# Fitting a minibinder to a DUF1573 domain

How can a small protein grip a surface that mixes greasy rings, positive charges and strand backbone? Rings need nonpolar cover, while charged and polar groups need partners to replace the water they lose. This site, on a DUF1573 domain-containing protein from Bacteroidales, poses both problems to a 67-residue helical binder.

Target: MRKFGTVSAVILLALTLASCSQEEGKKAKGDAIIAFAETNYEYGEIPFGGDGECEFFFRNTGETPLVLTHVKSTCGCTVPDWPHEPVKAGEQGIIRVSYDTQRVGFFKKSVYVYSNASNGAQRLYISGRVKPYDQEAVN

Starting binder: SSYMFEKYFSDEQLEILRRLARKYPNRDKESARRMFRELDEAGLGKQFPYDDDDAIDMMDLVYELLQ

Here is the predicted structure of the unmutated complex.
Amino acid sequence: MRKFGTVSAVILLALTLASCSQEEGKKAKGDAIIAFAETNYEYGEIPFGGDGECEFFFRNTGETPLVLTHVKSTCGCTVPDWPHEPVKAGEQGIIRVSYDTQRVGFFKKSVYVYSNASNGAQRLYISGRVKPYDQEAVN
Amino acid sequence: SSYMFEKYFSDEQLEILRRLARKYPNRDKESARRMFRELDEAGLGKQFPYDDDDAIDMMDLVYELLQ
Repeated sequence: MRKFGTVSAVILLALTLASCSQEEGKKAKGDAIIAFAETNYEYGEIPFGGDGECEFFFRNTGETPLVLTHVKSTCGCTVPDWPHEPVKAGEQGIIRVSYDTQRVGFFKKSVYVYSNASNGAQRLYISGRVKPYDQEAVN
Repeated sequence: SSYMFEKYFSDEQLEILRRLARKYPNRDKESARRMFRELDEAGLGKQFPYDDDDAIDMMDLVYELLQ
């Protein structure tokens, strides 16, 4: 009578051992994925010579290291700082963008972010208007 | 429509911008060069700094501001 309970305990123990062996020795498979918090930065109006800096925050939401291969922008927009080292799974990175605020008028610029991410190249936008010099001139 | 855009241009300047947007409907670099050359000739060039590297983005900005 009651020999079935012993077999059940052994089966449960074997299942727990199998699940324990599954995790540690395995290299991550799957993708790097780049996810930006925002892809559009709107400056609004900027005084002549004002602050043209902005930042794009992203996270590697994939399972393997994210490697940015290059970041391209157009004239008047520079990308002085972006991570050149791999961004680990779950980690955040920052792309810093600078617009030349001596360029008066309306602008829209693209920044292209190339990486090993499976969701492909990303396109960021900055836009705004730089006011003419004589608006806040003080001597 | 973009009421923000209207406050930076006279009615005459807005009509110039709309006419140029209709004249150059193709989204390519050569069309952008011609649009911005005519825009500059019309006295609007200082409001739209331009070079070839941002030609299509600047063309898109004009279309977006007229929406």

All structures and binding outcomes here are computational predictions, and none comes from an assay. Every substitution is made in the binder, and each design is compared with the parent, the best design so far.

## Phenylalanine 9 to valine, phenylalanine 48 to tyrosine, aspartate 57 to glutamine

Q: What is the expected effect on binding?

A: Likely impaired, so the parent stays. In the parent, binder Phe9 and Phe48 rest against target Phe106, while Asp57 hydrogen-bonds to target Ser110 and forms a salt bridge with Arg123. The new design has no reliable pose. Reduced nonpolar cover and the lost charge are both plausible causes.

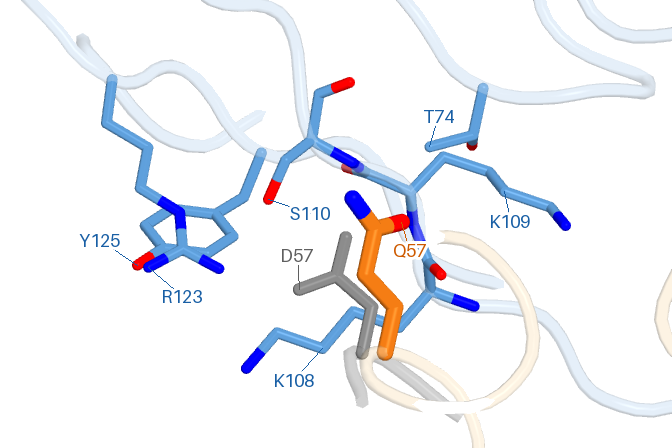
Aspartate 57 to glutamine, overlaid on the parent's pose near target Ser110 and Arg123, with the old side chain gray, the new orange and target residues blue. These views use one predicted model apiece and draw its polar contacts as dashes; only those that persist from model to model count as bonds in the text.

## Glutamine 47 to tyrosine, valine 62 to isoleucine

Q: How do these substitutions rate for predicted binding?

A: Highly beneficial, most likely, and this design becomes the parent. Loop residue 47 keeps its backbone hydrogen bond with target Phe106, and residue 62 in helix 4 has no steady target contact before or after. Binder Met4 newly packs against target Gly44, Phe106 and Gly128, suggesting an indirect effect that cannot be assigned to either substitution.

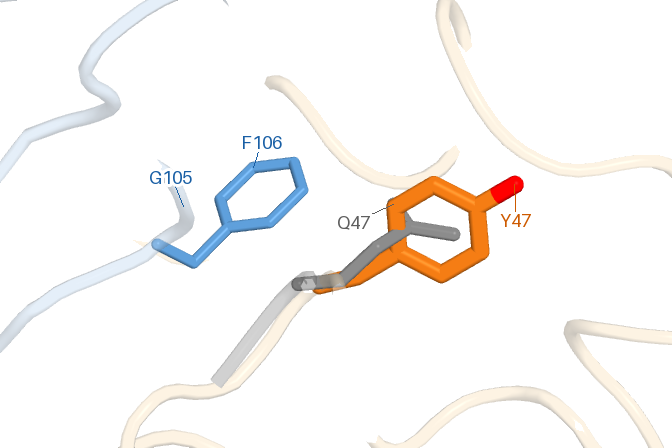
Glutamine 47 to tyrosine, beside target Gly105 and Phe106.

## Aspartate 51 to tyrosine, methionine 58 to phenylalanine, leucine 61 to glutamine

Q: Is this set predicted to harm or help the complex?

A: Very harmful, and it is dropped. The parent's Asp51 pairs with target Arg103, Met58 touches target Phe107, and Leu61 lies across target Phe106, Phe107 and Lys108. No dependable pose emerges. Losing a salt bridge, adding bulk and placing an amide against aromatic rings could each contribute.

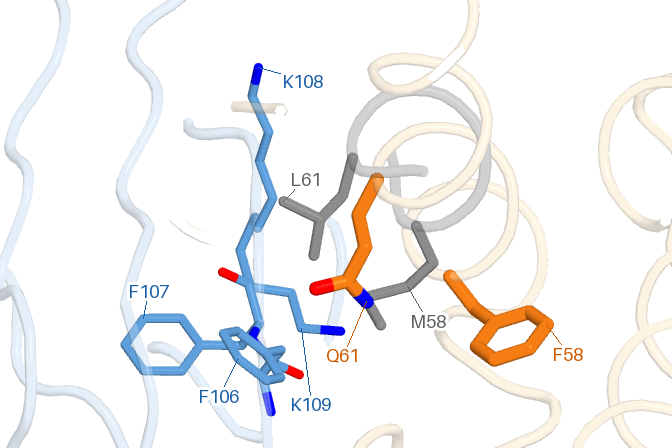
Leucine 61 to glutamine and methionine 58 to phenylalanine, near target Phe106, Phe107 and Lys108.

## Methionine 4 to tryptophan, tyrosine 8 to glutamine

Q: Does this pair compromise predicted recognition of the target?

A: Yes, severely, so the parent stands. Both helix 1 residues originally pack against target Phe106 and Arg129, and Tyr8 also hydrogen-bonds to that arginine. The new pose is uncertain. Rigid tryptophan may not fit where methionine bends, and glutamine offers no ring for packing.

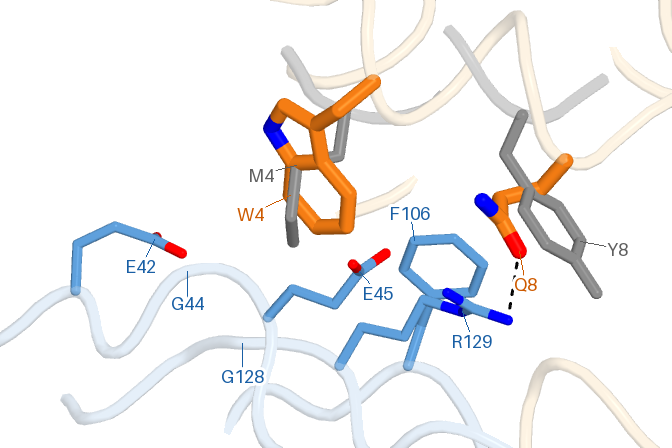
Methionine 4 to tryptophan and tyrosine 8 to glutamine, near target Gly44, Phe106 and Arg129.

## Proline 49 to alanine, methionine 58 to glutamine

Q: How is binding expected to compare with the parent's?

A: Likely improved, making this the new parent. Binder Pro49 lies against target Arg103, Val104 and Gly105. Ala49 keeps the Arg103 contact and gains a backbone hydrogen bond with target Phe106, plausibly because alanine has the amide hydrogen that proline lacks. Binder residue 58 trades packing on target Phe107 for hydrogen bonds to the backbone of Phe106 and Lys108. Either change could supply the gain.

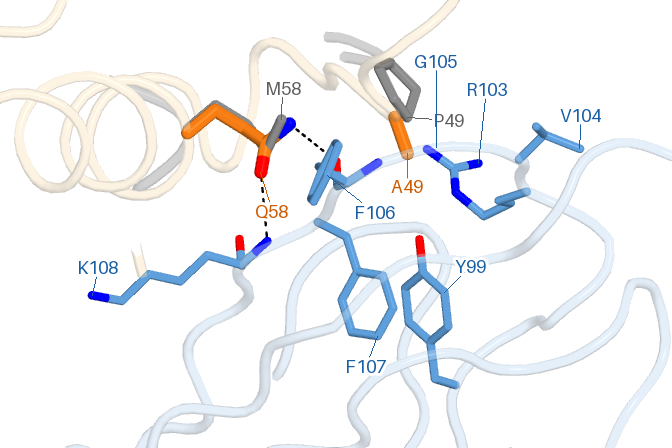
Proline 49 to alanine and methionine 58 to glutamine, along target Arg103 to Lys108.

## Tyrosine 3 to histidine, tyrosine 63 to lysine

Q: What rating does this pair earn for modelled binding?

A: Neutral, most likely, and the parent remains. Neither position, in helices 1 and 4, steadily touches the target with either side chain. Binder Gln58 loses its bond to the target Lys108 backbone at no evident cost.

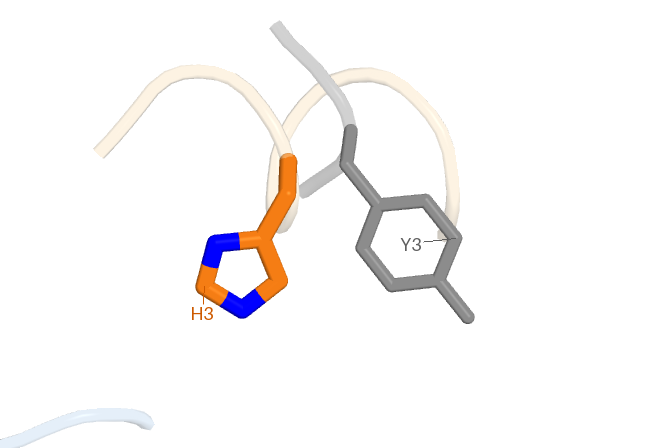
Tyrosine 3 to histidine, with no target residue close enough to draw.

## Tyrosine 3 to histidine, alanine 42 to leucine

Q: Are these substitutions expected to hurt or help?

A: Neither; they are roughly neutral and are not kept. Binder position 42 in helix 3, like position 3, makes no lasting target contact, so the larger leucine apparently adds nothing to the interface.

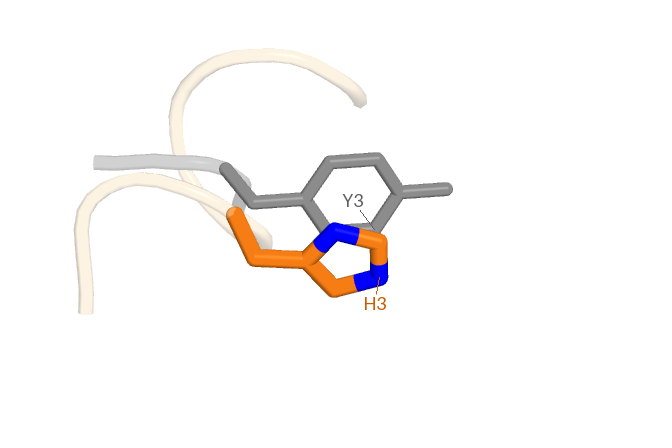
Tyrosine 3 to histidine, with no target residue in range.

## Glutamine 13 to glutamate, aspartate 52 to glutamate

Q: Does predicted recognition suffer?

A: Yes, it is compromised, and the parent stays. Neither binder residue 13 in helix 2 nor loop residue 52 holds a target contact before or after. The contacts do not explain this loss.

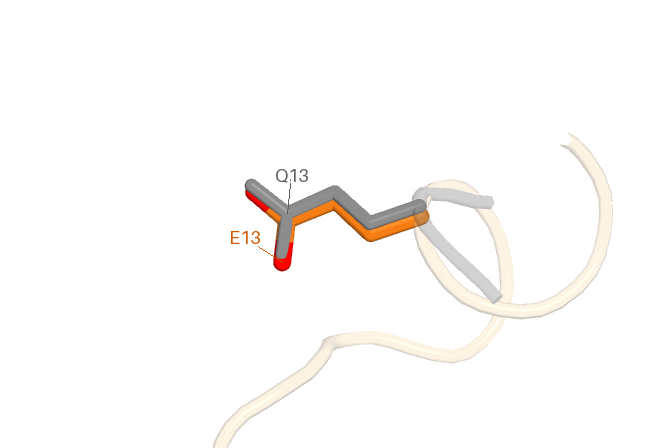
Glutamine 13 to glutamate, with no target residue nearby.

## Tyrosine 3 to histidine, alanine 42 to leucine, tyrosine 63 to lysine

Q: What binding outcome is expected from this combination?

A: Likely comparable to the parent, which is retained. All three positions still lack steady target contacts. Binder Met4 regains a contact with target Gly128, without apparent benefit.

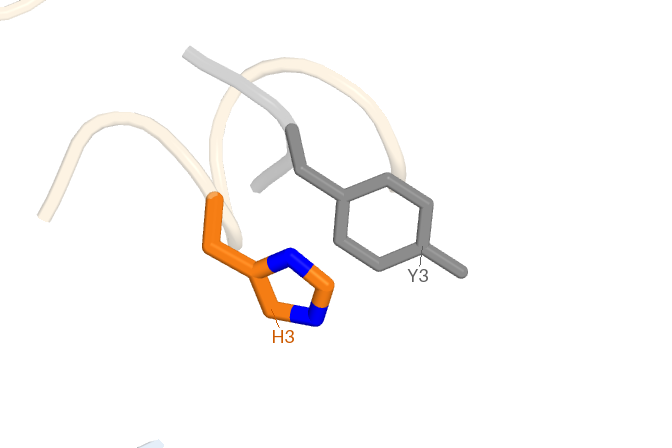
Tyrosine 3 to histidine, shown without target residues because none is close.

## Methionine 4 to isoleucine, tyrosine 8 to aspartate, phenylalanine 9 to tyrosine

Q: How does this set rate for predicted binding?

A: Very harmful, most likely, and it is discarded. The parent's Met4 and Phe9 cover target Phe106, while Tyr8 hydrogen-bonds to target Glu45 and Arg129. The design finds no trustworthy pose. Aspartate probably cannot match tyrosine's reach and may repel Glu45, though the other substitutions could share the blame.

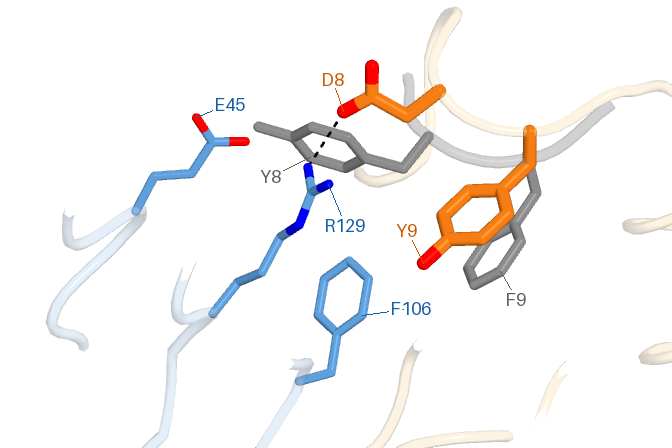
Tyrosine 8 to aspartate and phenylalanine 9 to tyrosine, near target Glu45, Phe106 and Arg129.

## Aspartate 57 to glutamate, leucine 61 to phenylalanine

Q: Is this helix 4 pair harmful or helpful to the modelled complex?

A: Very harmful, so the parent stays. Binder Glu57 keeps the salt bridge with target Arg123 but loses the packing on Lys108 and the hydrogen bonds to Ser110's side chain and backbone. Binder Phe61 retains leucine's contacts and adds target Ser127. Charge alone seems insufficient at 57, where aspartate's length may matter, although the larger ring at 61 could also interfere.

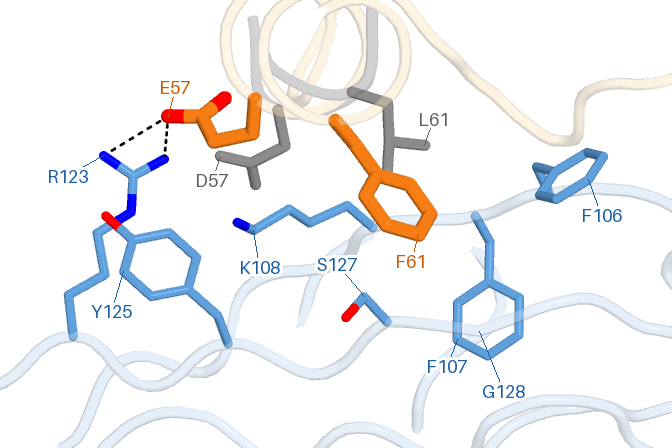
Leucine 61 to phenylalanine and aspartate 57 to glutamate, near target Phe106, Lys108, Arg123 and Ser127.

## Tyrosine 47 to histidine, alanine 49 to asparagine

Q: Do these loop substitutions compromise expected recognition?

A: Yes, and they are not kept. Both residues preserve their backbone bonds with target Phe106, and Asn49 adds hydrogen bonds to target Arg103 and Lys109. However, binder Met4 leaves target Phe106, and binder Asp57 loses the target Ser110 backbone. The local gains may come at the expense of fit elsewhere.

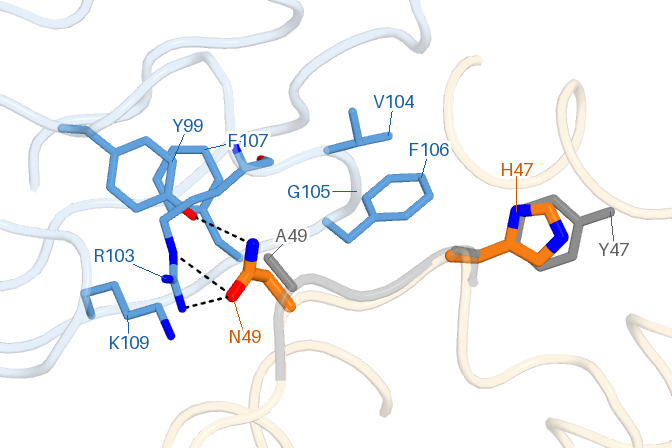
Alanine 49 to asparagine and tyrosine 47 to histidine, near target Arg103, Phe106 and Lys109.

## Phenylalanine 5 to valine, tyrosine 50 to glutamine

Q: Where is binding expected to stand against the parent?

A: Likely comparable, so the parent continues. Binder Val5 gives up phenylalanine's contact with target Phe106, as does Met4, but binder Tyr3 now packs there and hydrogen-bonds to target Glu42. Binder residue 50, previously unengaged, bonds through its backbone to target Arg103. Gains and losses appear to balance.

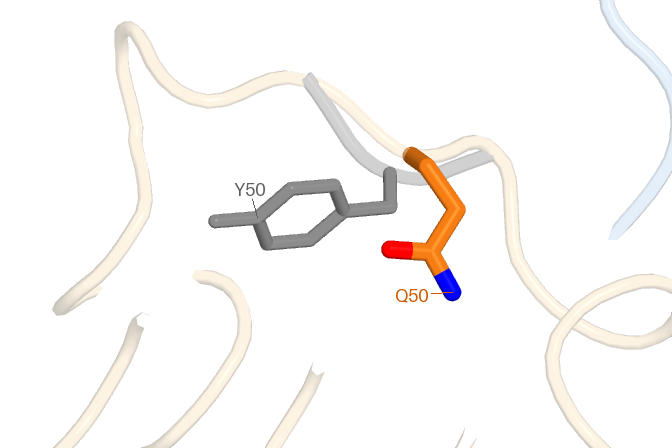
Tyrosine 50 to glutamine, with no target residue near enough to show.

## Tyrosine 47 to leucine, phenylalanine 48 to leucine

Q: How should this pair be rated for predicted binding?

A: Very harmful, most likely, and it is dropped. Binder Leu47 keeps the backbone bond with target Phe106. Whereas binder Phe48 packs against that ring, Leu48 only grazes it and target Val104, and binder Met4 loses it too. Aromatic bulk in this loop may hold the nonpolar cluster together.

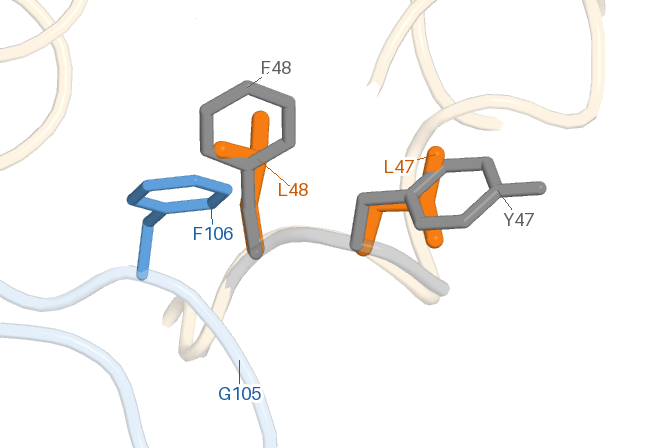
Phenylalanine 48 to leucine and tyrosine 47 to leucine, beside target Gly105 and Phe106.

## Tyrosine 8 to arginine, aspartate 57 to serine

Q: Is the complex predicted to gain or suffer?

A: It suffers, and the parent stays. Binder Arg8 loses tyrosine's hydrogen bonds to target Glu45 and Arg129 and puts a positive charge beside the latter. Binder Ser57 hydrogen-bonds to target Ser110 and Arg123 but lacks the salt bridge and the bond to Ser110's backbone. Both changes plausibly worsen the charge match.

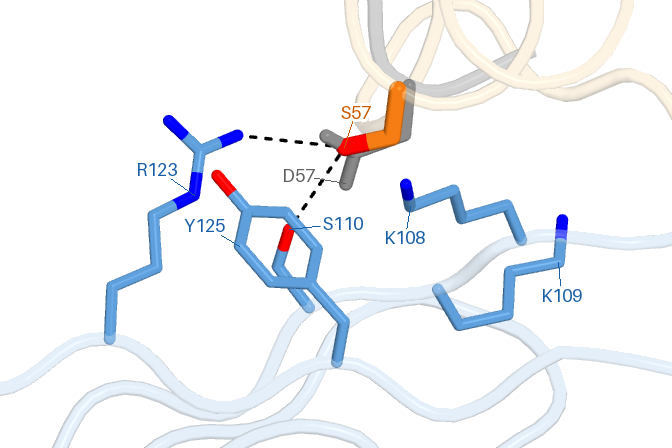
Aspartate 57 to serine, near target Lys108, Ser110 and Arg123.

## Aspartate 54 to threonine, leucine 61 to phenylalanine

Q: Is modelled recognition compromised?

A: Yes, so the parent stands. In the binder's loop, Thr54 replaces a salt bridge to target Lys109 with a hydrogen bond, although binder Asp51 now pairs with that lysine. Binder Phe61 again reaches target Ser127. Both designs containing Phe61 fare worse, which casts suspicion on it without isolating it.

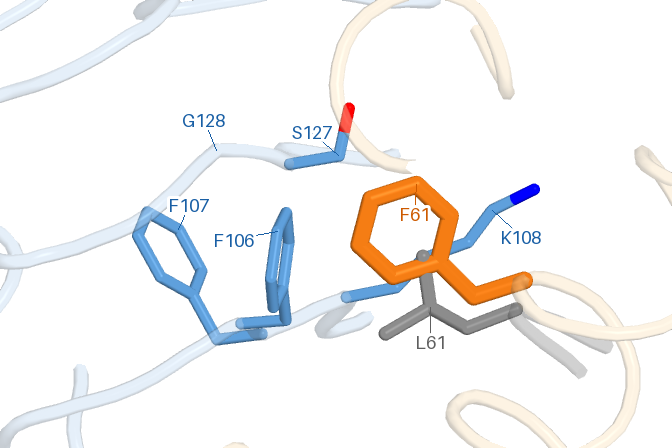
Leucine 61 to phenylalanine, near target Phe106, Phe107, Lys108 and Ser127.

## Alanine 49 to valine, tyrosine 50 to arginine

Q: What is the expected outcome for binding?

A: Likely impaired, and the pair is not kept. Binder Val49 keeps alanine's contacts and adds packing on target Gly105, Phe106 and Phe107, while binder Gln58 loses its bond to target Lys108. Residue 50 makes no steady contact either way. Crowding at 49, or added positive charge near a basic surface, might be responsible.

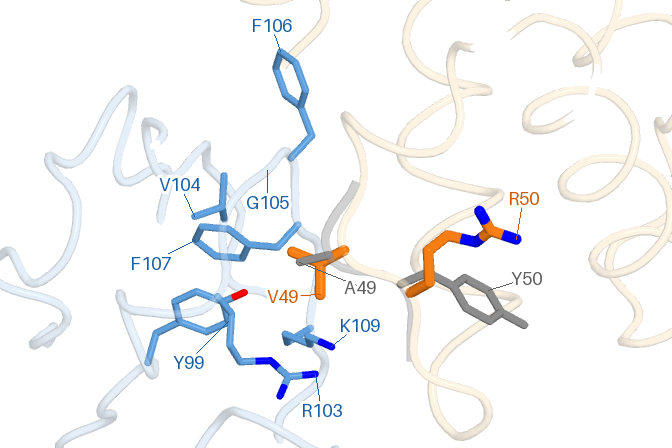
Alanine 49 to valine and tyrosine 50 to arginine, near target Arg103, Gly105, Phe106 and Phe107.

## Tyrosine 3 to histidine, phenylalanine 36 to tryptophan, tyrosine 63 to lysine

Q: What rating does this set earn for predicted binding?

A: Beneficial, most likely, and it becomes the parent. None of these positions steadily touches the target. Binder Ala49 gains a backbone bond to target Lys109, while binder Asp54 loses target Thr74 and binder Gln58 loses its bond to target Phe106. The substitutions at 3 and 63 are neutral as a pair, which points to Trp36 in helix 3. It may alter the binder's internal packing, but the contacts offer no clear explanation.

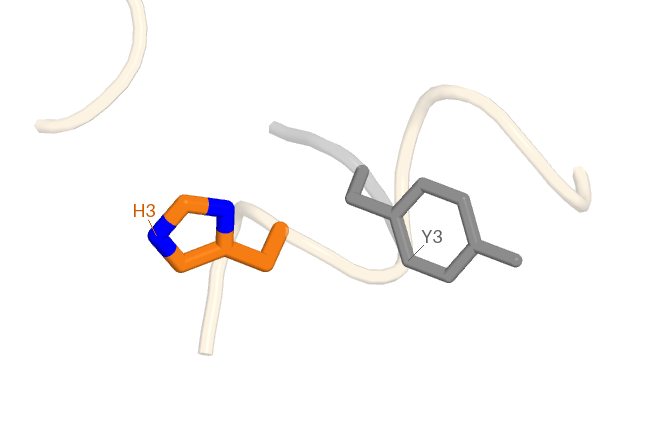
Tyrosine 3 to histidine, with no target residue within drawing range.

## What the predictions favor

The last design is the best overall and is predicted to bind far better than the start, with a confidently modelled interface. It carries His3, Trp36, Tyr47, Ala49, Gln58, Ile62 and Lys63.

Final binder: SSHMFEKYFSDEQLEILRRLARKYPNRDKESARRMWRELDEAGLGKYFAYDDDDAIDQMDLIKELLQ

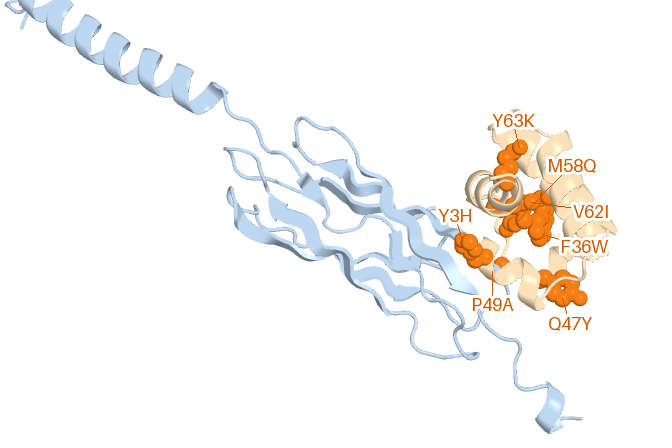
The final complex, with the target pale blue, the binder pale orange and side chains that differ from the start as orange spheres.

The predictions favor nonpolar cover around target Phe106, supplied by binder Met4, Tyr8, Phe9, Phe48 and Leu61, with Phe5 more dispensable. Tyrosine at 8 also hydrogen-bonds to target Glu45 and Arg129. The binder loop pairs with the Phe106 backbone through residues 47 and 49, and does best with tyrosine at 47 and a small residue other than proline at 49.

Acidic side chains suit the target's basic residues: binder Asp54 meets Lys109, Glu64 meets Lys108, and Asp57 joins both Arg123 and Ser110.

Because the substitutions come in groups, individual warnings remain inferences. The predictions argue against removing the rings at binder positions 8 and 48, replacing Met4 or Asp57, making Leu61 polar or bulkier, and placing positive charge beside target Arg129. Extra contacts alone do not ensure better predicted binding.